The target is ribonuclease VapC from the Terrabacteria group, possibly a single domain of it. VapC enzymes are the RNA-cleaving toxins of bacterial toxin–antitoxin systems.

Target sequence: MRTPRRARTDGAEQALLDTSVVIDLAEIDRSLVPEGSAISAITLAELAIGPHAAVNAAERSRRQDTLQRAESAFVALPVDVAVARAYARLYVALPQPAPKPRGRRGFDLLIAATALAADLPLYTRNPRDFAGFEGLIEIVTV

Starting nanobody, numbered sequentially along the chain like the target: QVQLQESGGGLVQPGGSLRLSCAASGTDFSLYIFGWYRQAPGKERELVASIRASGRTKYAESVEGRFTISRDNVKNTLYLQMNSLKPEDTAMYYCRDYKHKSWGQGTQVTVSS

In silico complex, binder last:
Amino acid sequence: MRTPRRARTDGAEQALLDTSVVIDLAEIDRSLVPEGSAISAITLAELAIGPHAAVNAAERSRRQDTLQRAESAFVALPVDVAVARAYARLYVALPQPAPKPRGRRGFDLLIAATALAADLPLYTRNPRDFAGFEGLIEIVTV
Amino acid sequence: QVQLQESGGGLVQPGGSLRLSCAASGTDFSLYIFGWYRQAPGKERELVASIRASGRTKYAESVEGRFTISRDNVKNTLYLQMNSLKPEDTAMYYCRDYKHKSWGQGTQVTVSS
């Protein structure tokens, strides 16, 4: 009575990691994060600013290490036309009227749009930042 | 408003099969993630399977290889084919519309000899 086509064993489901997961990666149980996970180009941009915004040399060094580890461990997915279309789909899914996304909220929306366009679950430490998107993308808290 | 109506539950012997259906209305069914959850007496409601608009699926470890979730976007209906049923599969089964965070009334599945 087996259903051989559709049995999805813990196969290589990839994930999109938001910036919070990448920053805290050393503190997260690595069995919770799929191998071959990706990040958004927006996450890479956020990490790349980090060393330049540091207030002292120790902080700069730590942020540089985080950036280097992320670049070596993850593929960064581009913000392309498909992501731009997904951005609009996520915006209209919020209770209307919704404020135009700005600053960090705009970045979070682009990260979520990257997950939607790539058909990937979004892994985050802060699921409240993505409230309202649960019907369109799978949100996984780690 | 969103209405989710489950059917297809019943009493079945171990090793048997059932097919659950969930008819959805008042929602843009083809756009959203839908899932099956279950709740056994004295336990918390738990995910059984989910299916994204793309058709990509996810299963609880306890049911993988035995259950199959599917969707019919023409009929706005979610399905759960349950094979090789075990007594521990006994529960009330619920359909969930993830966008509206809505539940159906549930359909009882009882697996006993």
């Amino acid at each position: 009575m087996r259903t051989p086509r559709r049995a999805r064993t813990d196969g290589a489901e990839q994930a999109l990691l938001d910036t919070s997961v990448v920053i805290d990666l050393a503190e997260i149980d690595r069995s919770l994060v799929p191998e071959g996970s990706a990040i958004s180009a927006i996450t890479l941009a956020e990490l790349a600013i980090g060393p330049h915004a540091a207030v002292n040399a120790a902080e700069r060094s730590r942020r540089q290490d985080t950036l280097q580890r992320a670049e070596s461990a993850f593929v960064a997915l581009p913000v392309d036309v498909a992501v731009a279309r997904a951005y609009a789909r996520l915006y209209v899914a919020l209770p209307q009227p919704a404020p135009k996304p700005r600053g960090r909220r705009g970045f979070d929306l682009l990260i979520a749009a990257t997950a939607l366009a790539a058909d990937l679950p979004l892994y985050t430490r802060n699921p409240r930042d993505f409230a309202g998107f649960e019907g369109l993308i799978e949100i996984v808290t780690v | 408003q969103v209405q989710l109506q489950e059917s297809g539950g019943g009493l079945v012997q171990p090793g048997g099969s059932l097919r659950l259906s969930c008819a959805a209305s008042g929602t843009d069914f083809s756009l959203y993630i839908f899932g099956w959850y279950r709740q056994a007496p004295g336990k918390e409601r738990e995910l059984v399977a989910s299916i994204r608009a793309s058709g990509r699926t996810k299963y609880a470890e306890s049911v993988e290889g035995r259950f199959t979730i599917s969707r019919d976007n023409v009929k706005n209906t979610l399905y759960l084919q349950m094979n090789s049923l075990k007594p521990e599969d006994t529960a009330m089964y619920y359909c969930r519309d993830y966008k509206h965070k809505s539940w159906g009334q549930g359909t009882q599945v009882t697996v006993s000899s």

The site consists mostly of target loop residues: E13, D119 to P121, and E134 to E138. A93 lies in a helix, and Y123 and V140 in strands.

The structures and the binding outcomes drawn from them are all computed, not measured. Each variant is compared with the baseline, the best design so far.

## Variant 1

Does the Y32R, I33V, Y59N variant represent a predicted improvement in binding? No, a large regression, with no reliable pose. In CDR1, Y32 and I33 rest against target G135 and L136, and I33 also reaches I137 and shares a backbone hydrogen bond with G135. Arginine puts charge on this nonpolar patch and valine shortens the packing, either of which may hurt. Y59 in CDR2 only grazes target R8.

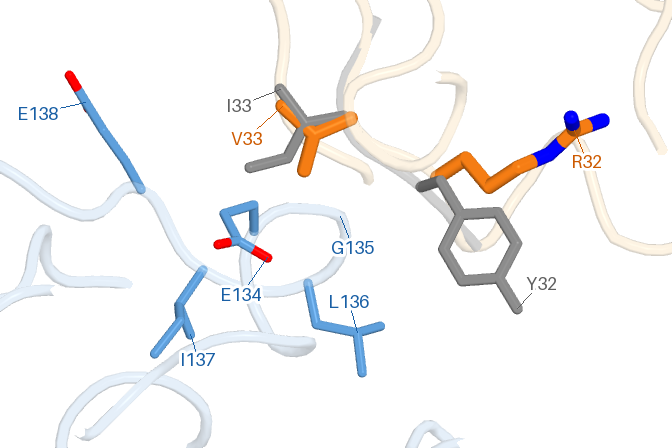
I33V and Y32R overlaid on the baseline pose near target G135 to I137, with old side chains gray, new ones orange and target residues blue. The close-ups each come from a single predicted structure, whose polar contacts are dashed; some don't hold up in repeat predictions, and the text doesn't count them.

## Variant 2

What are R56K, K58R and K99Y likely to do to binding? Likely enhance it. In CDR2, K56 keeps the arginine's salt bridge and backbone hydrogen bond to target D119 and adds packing. R58 likewise keeps the bridge to target E138 and now lies against it. In CDR3, Y99 retains the hydrogen bond to the backbone of target A93 while its ring packs on A93 and G135.

The pose shifts, giving binder S50 a hydrogen bond to E138 and taking Y32 off G135. Added packing with the charge pairs preserved plausibly explains the gain, though no single substitution can be credited. All three enter the baseline.

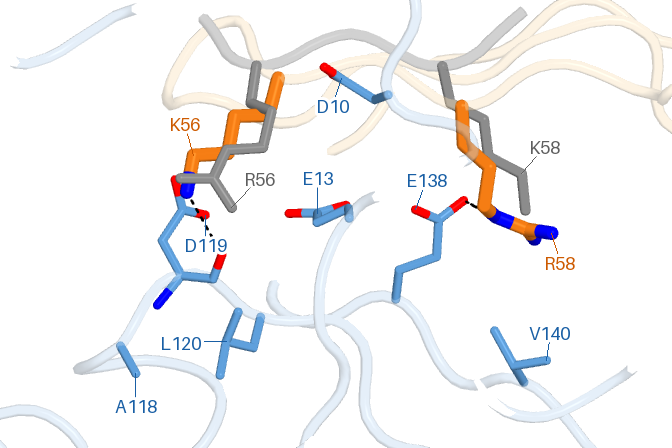
R56K and K58R beside target E13, D119 and E138.

## Variant 3

How is the predicted favourability of binding affected by Y59L, Y98F and Y99H? It goes up. Neither residue at 59 has a steady target contact, and F98 in CDR3 only brushes target E134 and G135, as the tyrosine does. H99 still packs on A93 but gives up the hydrogen bond and the G135 contact. The pose shifts again, and S50 loses its bond to E138. These contacts do not explain the gain. All three substitutions are carried forward.

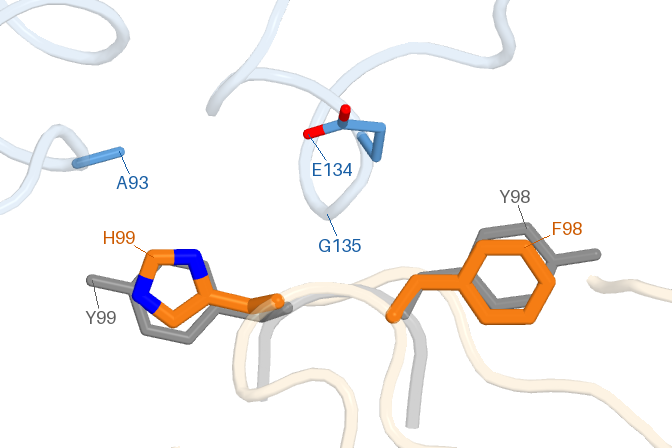
Y99H and Y98F near target A93, E134 and G135.

## Variant 4

Is the L31F, Y32E, F98I variant predicted to bind better? No, far worse, and its placement is uncertain. Binder L31 and F98 sit at the fringe of the interface, whereas Y32 packs on target L136. Replacing that ring with a carboxylate, near an already acidic surface, is a plausible cause.

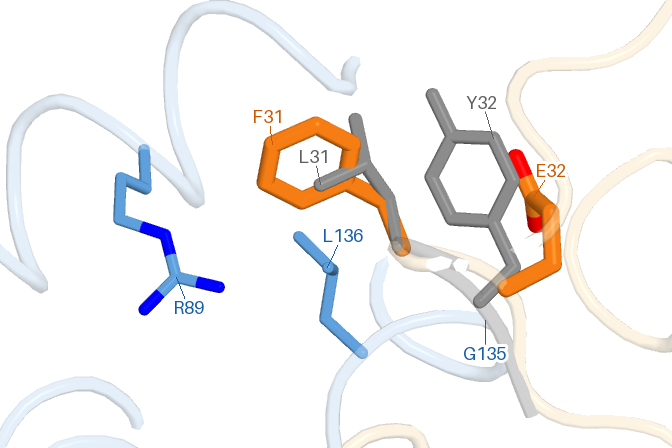
L31F and Y32E overlaid on the baseline pose near target G135 and L136.

## Variant 5

What are Y32L, R58N and F98A likely to do to binding? Likely diminish it greatly, as no dependable pose emerges. Neutral asparagine cannot replace the salt bridge from R58 to target E138. Leucine offers L136 a smaller surface than tyrosine, and alanine removes the ring at 98, so several losses may combine.

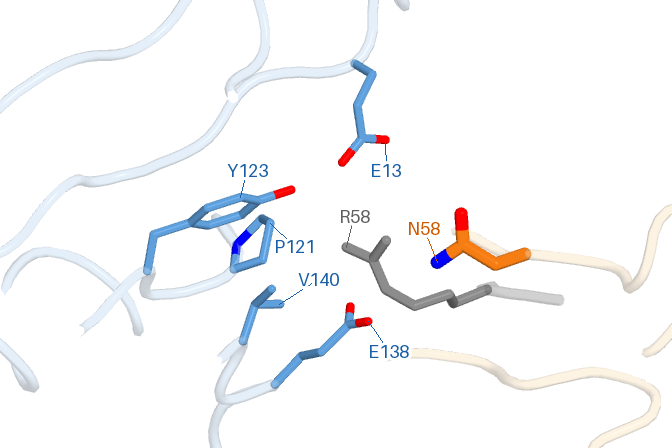
R58N near target Y123, E138 and V140.

## Variant 6

How is the computed favourability of binding affected by Y32F, R58K and F98Y? It is essentially unaffected. F32 still packs on target L136, suggesting that the tyrosine hydroxyl is dispensable. K58 keeps the salt bridge to E138 without the arginine's packing, and Y98 stays peripheral. Rings and charge are conserved, which may be why the set is tolerated. The baseline is unchanged.

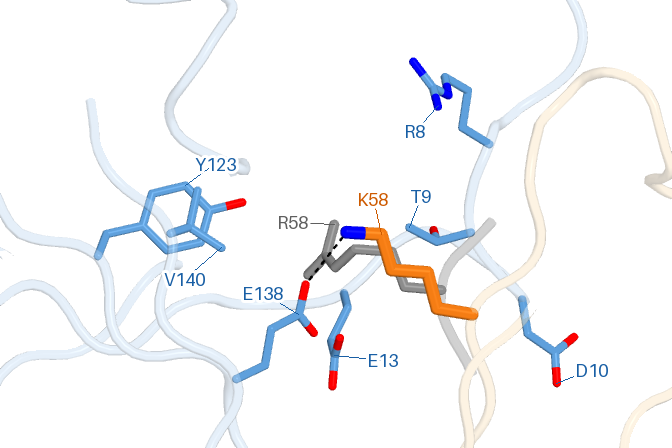
R58K near target E13, Y123 and E138.

## Variant 7

Does Y32F, I33T, R58E improve predicted binding? No, it is a severe regression, without a trustworthy pose. Since F32 is tolerated in variant 6, suspicion falls on the other two. Threonine is smaller and more polar than I33, which now packs along target G135 to E138. Glutamate at 58 would repel E138, the arginine's partner.

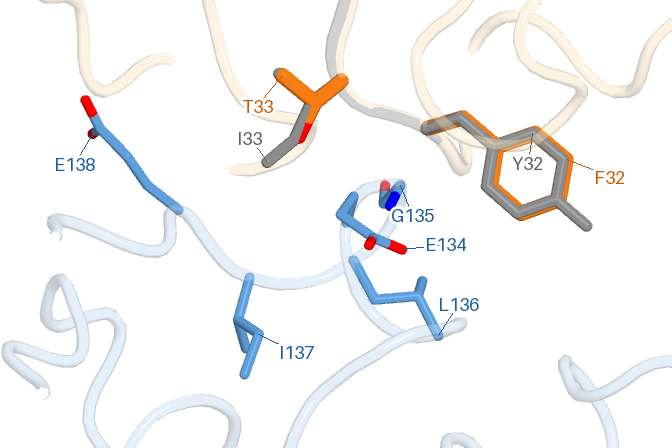
I33T and Y32F overlaid on the baseline pose along target G135 to E138.

## Variant 8

What is the likely effect of R52K, F98L and H99F on binding? A steep decline, with the complex poorly defined. R52 in CDR2 bridges target E13, D119 and E138 and hydrogen-bonds to the D119 backbone. Lysine keeps the charge but probably cannot span these partners as the broad guanidinium group does. Losing the ring at 98, or changing the residue against target A93, could also contribute.

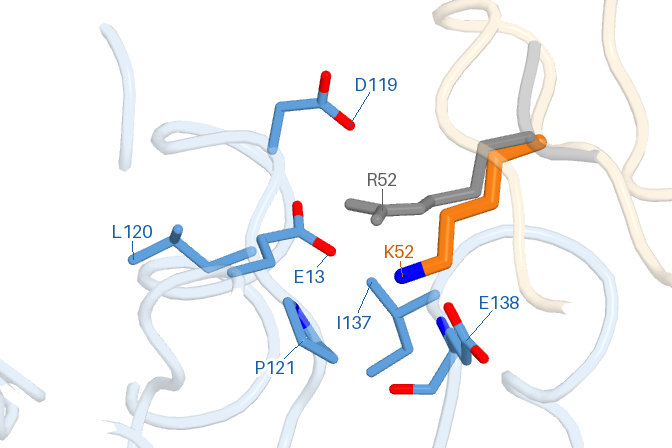
R52K overlaid on the baseline pose among target E13, D119 and E138.

## Variant 9

How does the modelled favourability of binding respond to K56R, R58W and F98G? It drops sharply, and the binder finds no convincing position. K56 pairs with target E13 and D119, but arginine bridges D119 in the starting design, so this reversion is the least suspect. Tryptophan brings bulk and no positive charge to E138, while glycine may loosen CDR3.

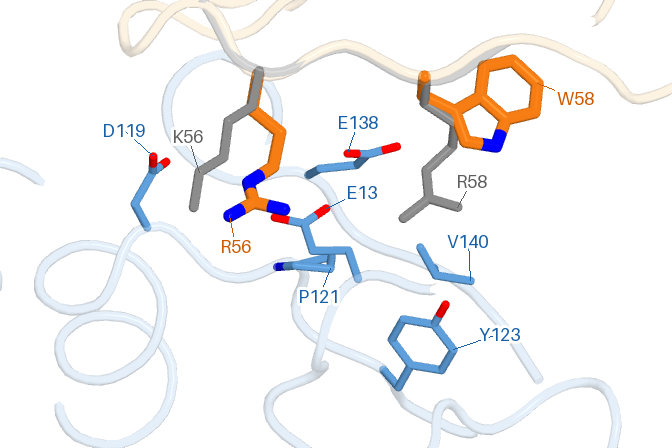
R58W and K56R overlaid on the baseline pose near target E13, D119 and E138.

## Variant 10

Is Y32V, I33L, F98L a predicted improvement? No, a major regression that leaves the pose in doubt. All three new residues are hydrophobic, so shape seems to matter. Valine has less reach toward target L136, leucine branches differently from isoleucine against G135 to E138, and position 98 loses its ring.

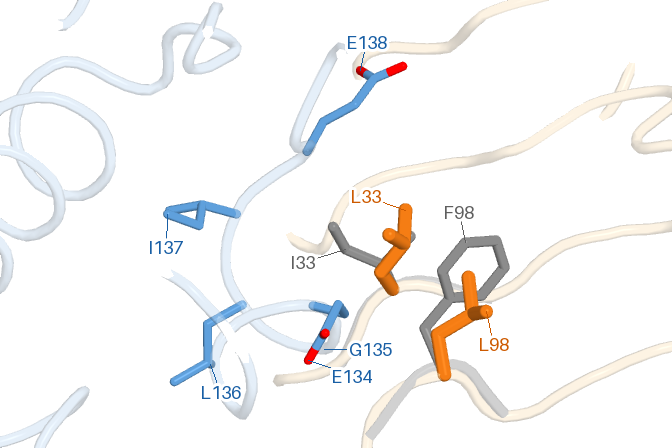
I33L and F98L overlaid on the baseline pose along target E134 to E138.

## Variant 11

What are Y32F, K56S and R58E likely to do to binding? Likely weaken it drastically; the modelled arrangement is unreliable. Serine cannot supply the salt bridges of K56 to target E13 and D119, and E58 sets like charge against E138. With F32 tolerated earlier, the loss of positive charge from CDR2 is the likelier explanation.

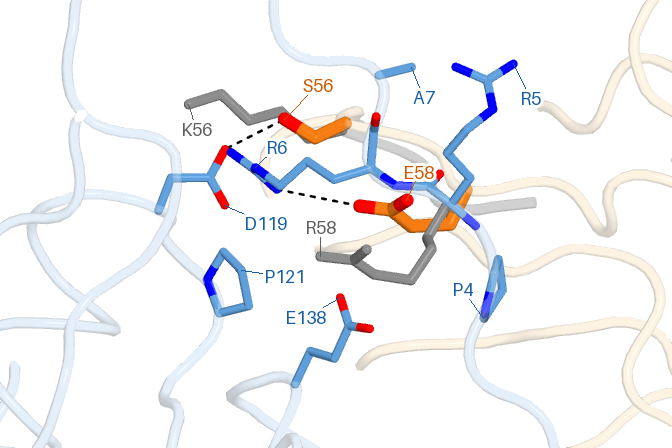
R58E and K56S with target D119, P121 and E138.

## Variant 12

How is the expected favourability of binding affected by Y32A, S50T and S54L? It falls a long way, and no clear pose remains. Alanine removes the ring that covers target L136. In CDR2, leucine cannot make the side-chain hydrogen bond that S54 offers D119. S50 has only glancing contact with E138, so the role of threonine is unclear.

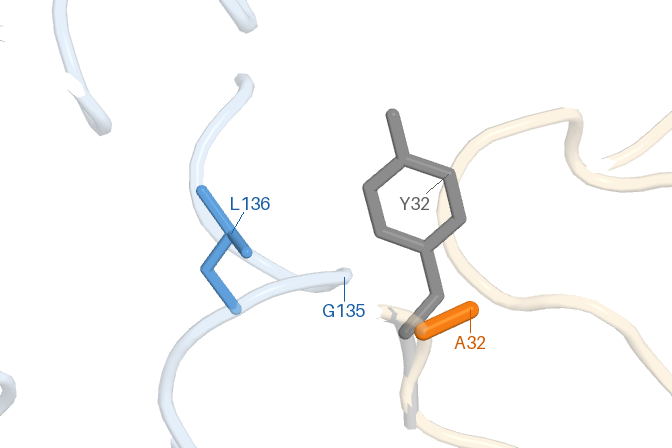
Y32A overlaid on the baseline pose near target G135 and L136.

## Variant 13

Does L31E, S50G, R52Q represent an improvement in predicted binding? No, a large step back, with no credible docking. Glutamine can hydrogen-bond but lacks the charge with which R52 holds target E13, D119 and E138. Positions 31 and 50 contribute little contact, making R52Q the leading suspect, though E31 adds negative charge beside the nonpolar patch.

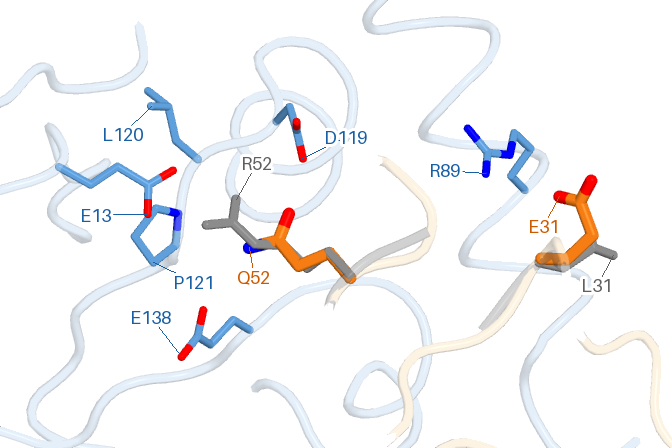
R52Q and L31E overlaid on the baseline pose with target E13, R89, D119 and E138.

## Variant 14

What might I33T, K56S and F98D do to binding? Likely reduce it greatly, leaving the orientation unresolved. T33 makes the packing along target G135 to E138 more polar, S56 forfeits the bridges to E13 and D119, and D98 puts an acid near E134. Any of these could be responsible.

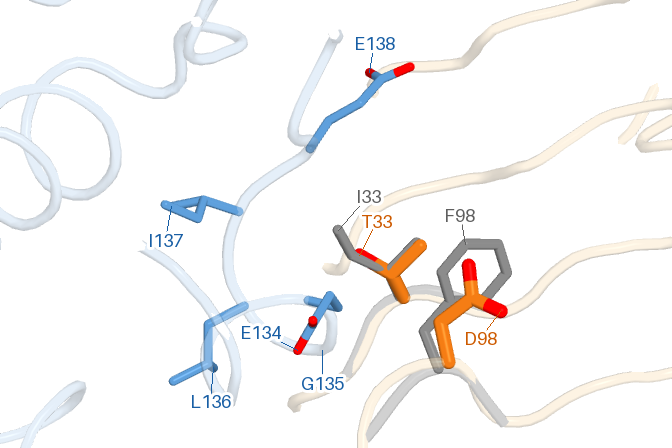
I33T and F98D overlaid on the baseline pose along target E134 to E138.

## Variant 15

How do I33L, S54F and F98Y affect the predicted favourability of binding? It goes far down, again without a secure pose. Y98 is tolerated in variant 6, which points to the other two. Leucine reshapes the contact with target G135 to E138, and phenylalanine puts a bulky ring where serine hydrogen-bonds to D119.

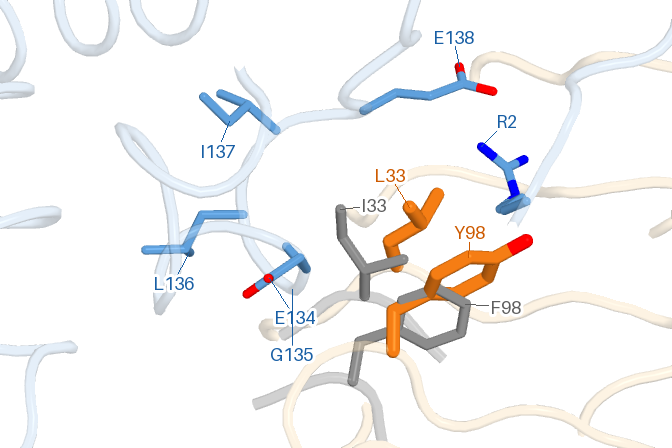
I33L and F98Y with target E134 to E138.

## What the target wants

The best design is variant 3, which differs from the start by R56K, K58R, Y59L, Y98F and K99H. It is predicted to bind far better than the start, with moderate confidence in its interface.

Final sequence: QVQLQESGGGLVQPGGSLRLSCAASGTDFSLYIFGWYRQAPGKERELVASIRASGKTRLAESVEGRFTISRDNVKNTLYLQMNSLKPEDTAMYYCRDFHHKSWGQGTQVTVSS

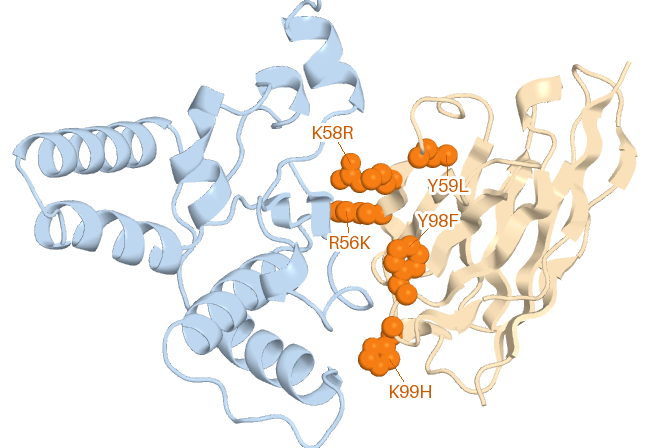
The final complex, with the target pale blue, the binder pale orange and side chains that differ from the start as orange spheres.

The predictions favor a positively charged CDR2 facing target E13, D119 and E138: arginine at binder position 52, lysine or arginine at 56 and 58, and a small hydrogen-bonding serine at 54. Against the target's G135 to I137 stretch, they favor an aromatic ring at 32 and isoleucine at 33. In CDR3, H99 rests on target A93 and the unchanged K101 forms a salt bridge with E134. The better designs all have phenylalanine or tyrosine at 98, although its slight contact does not explain why.

The changes to avoid are neutralizing or reversing the CDR2 charges, adding bulk at 54, removing the ring at 32 or 98, and replacing I33, even conservatively. Because every variant combines substitutions, these preferences for individual positions remain inferences.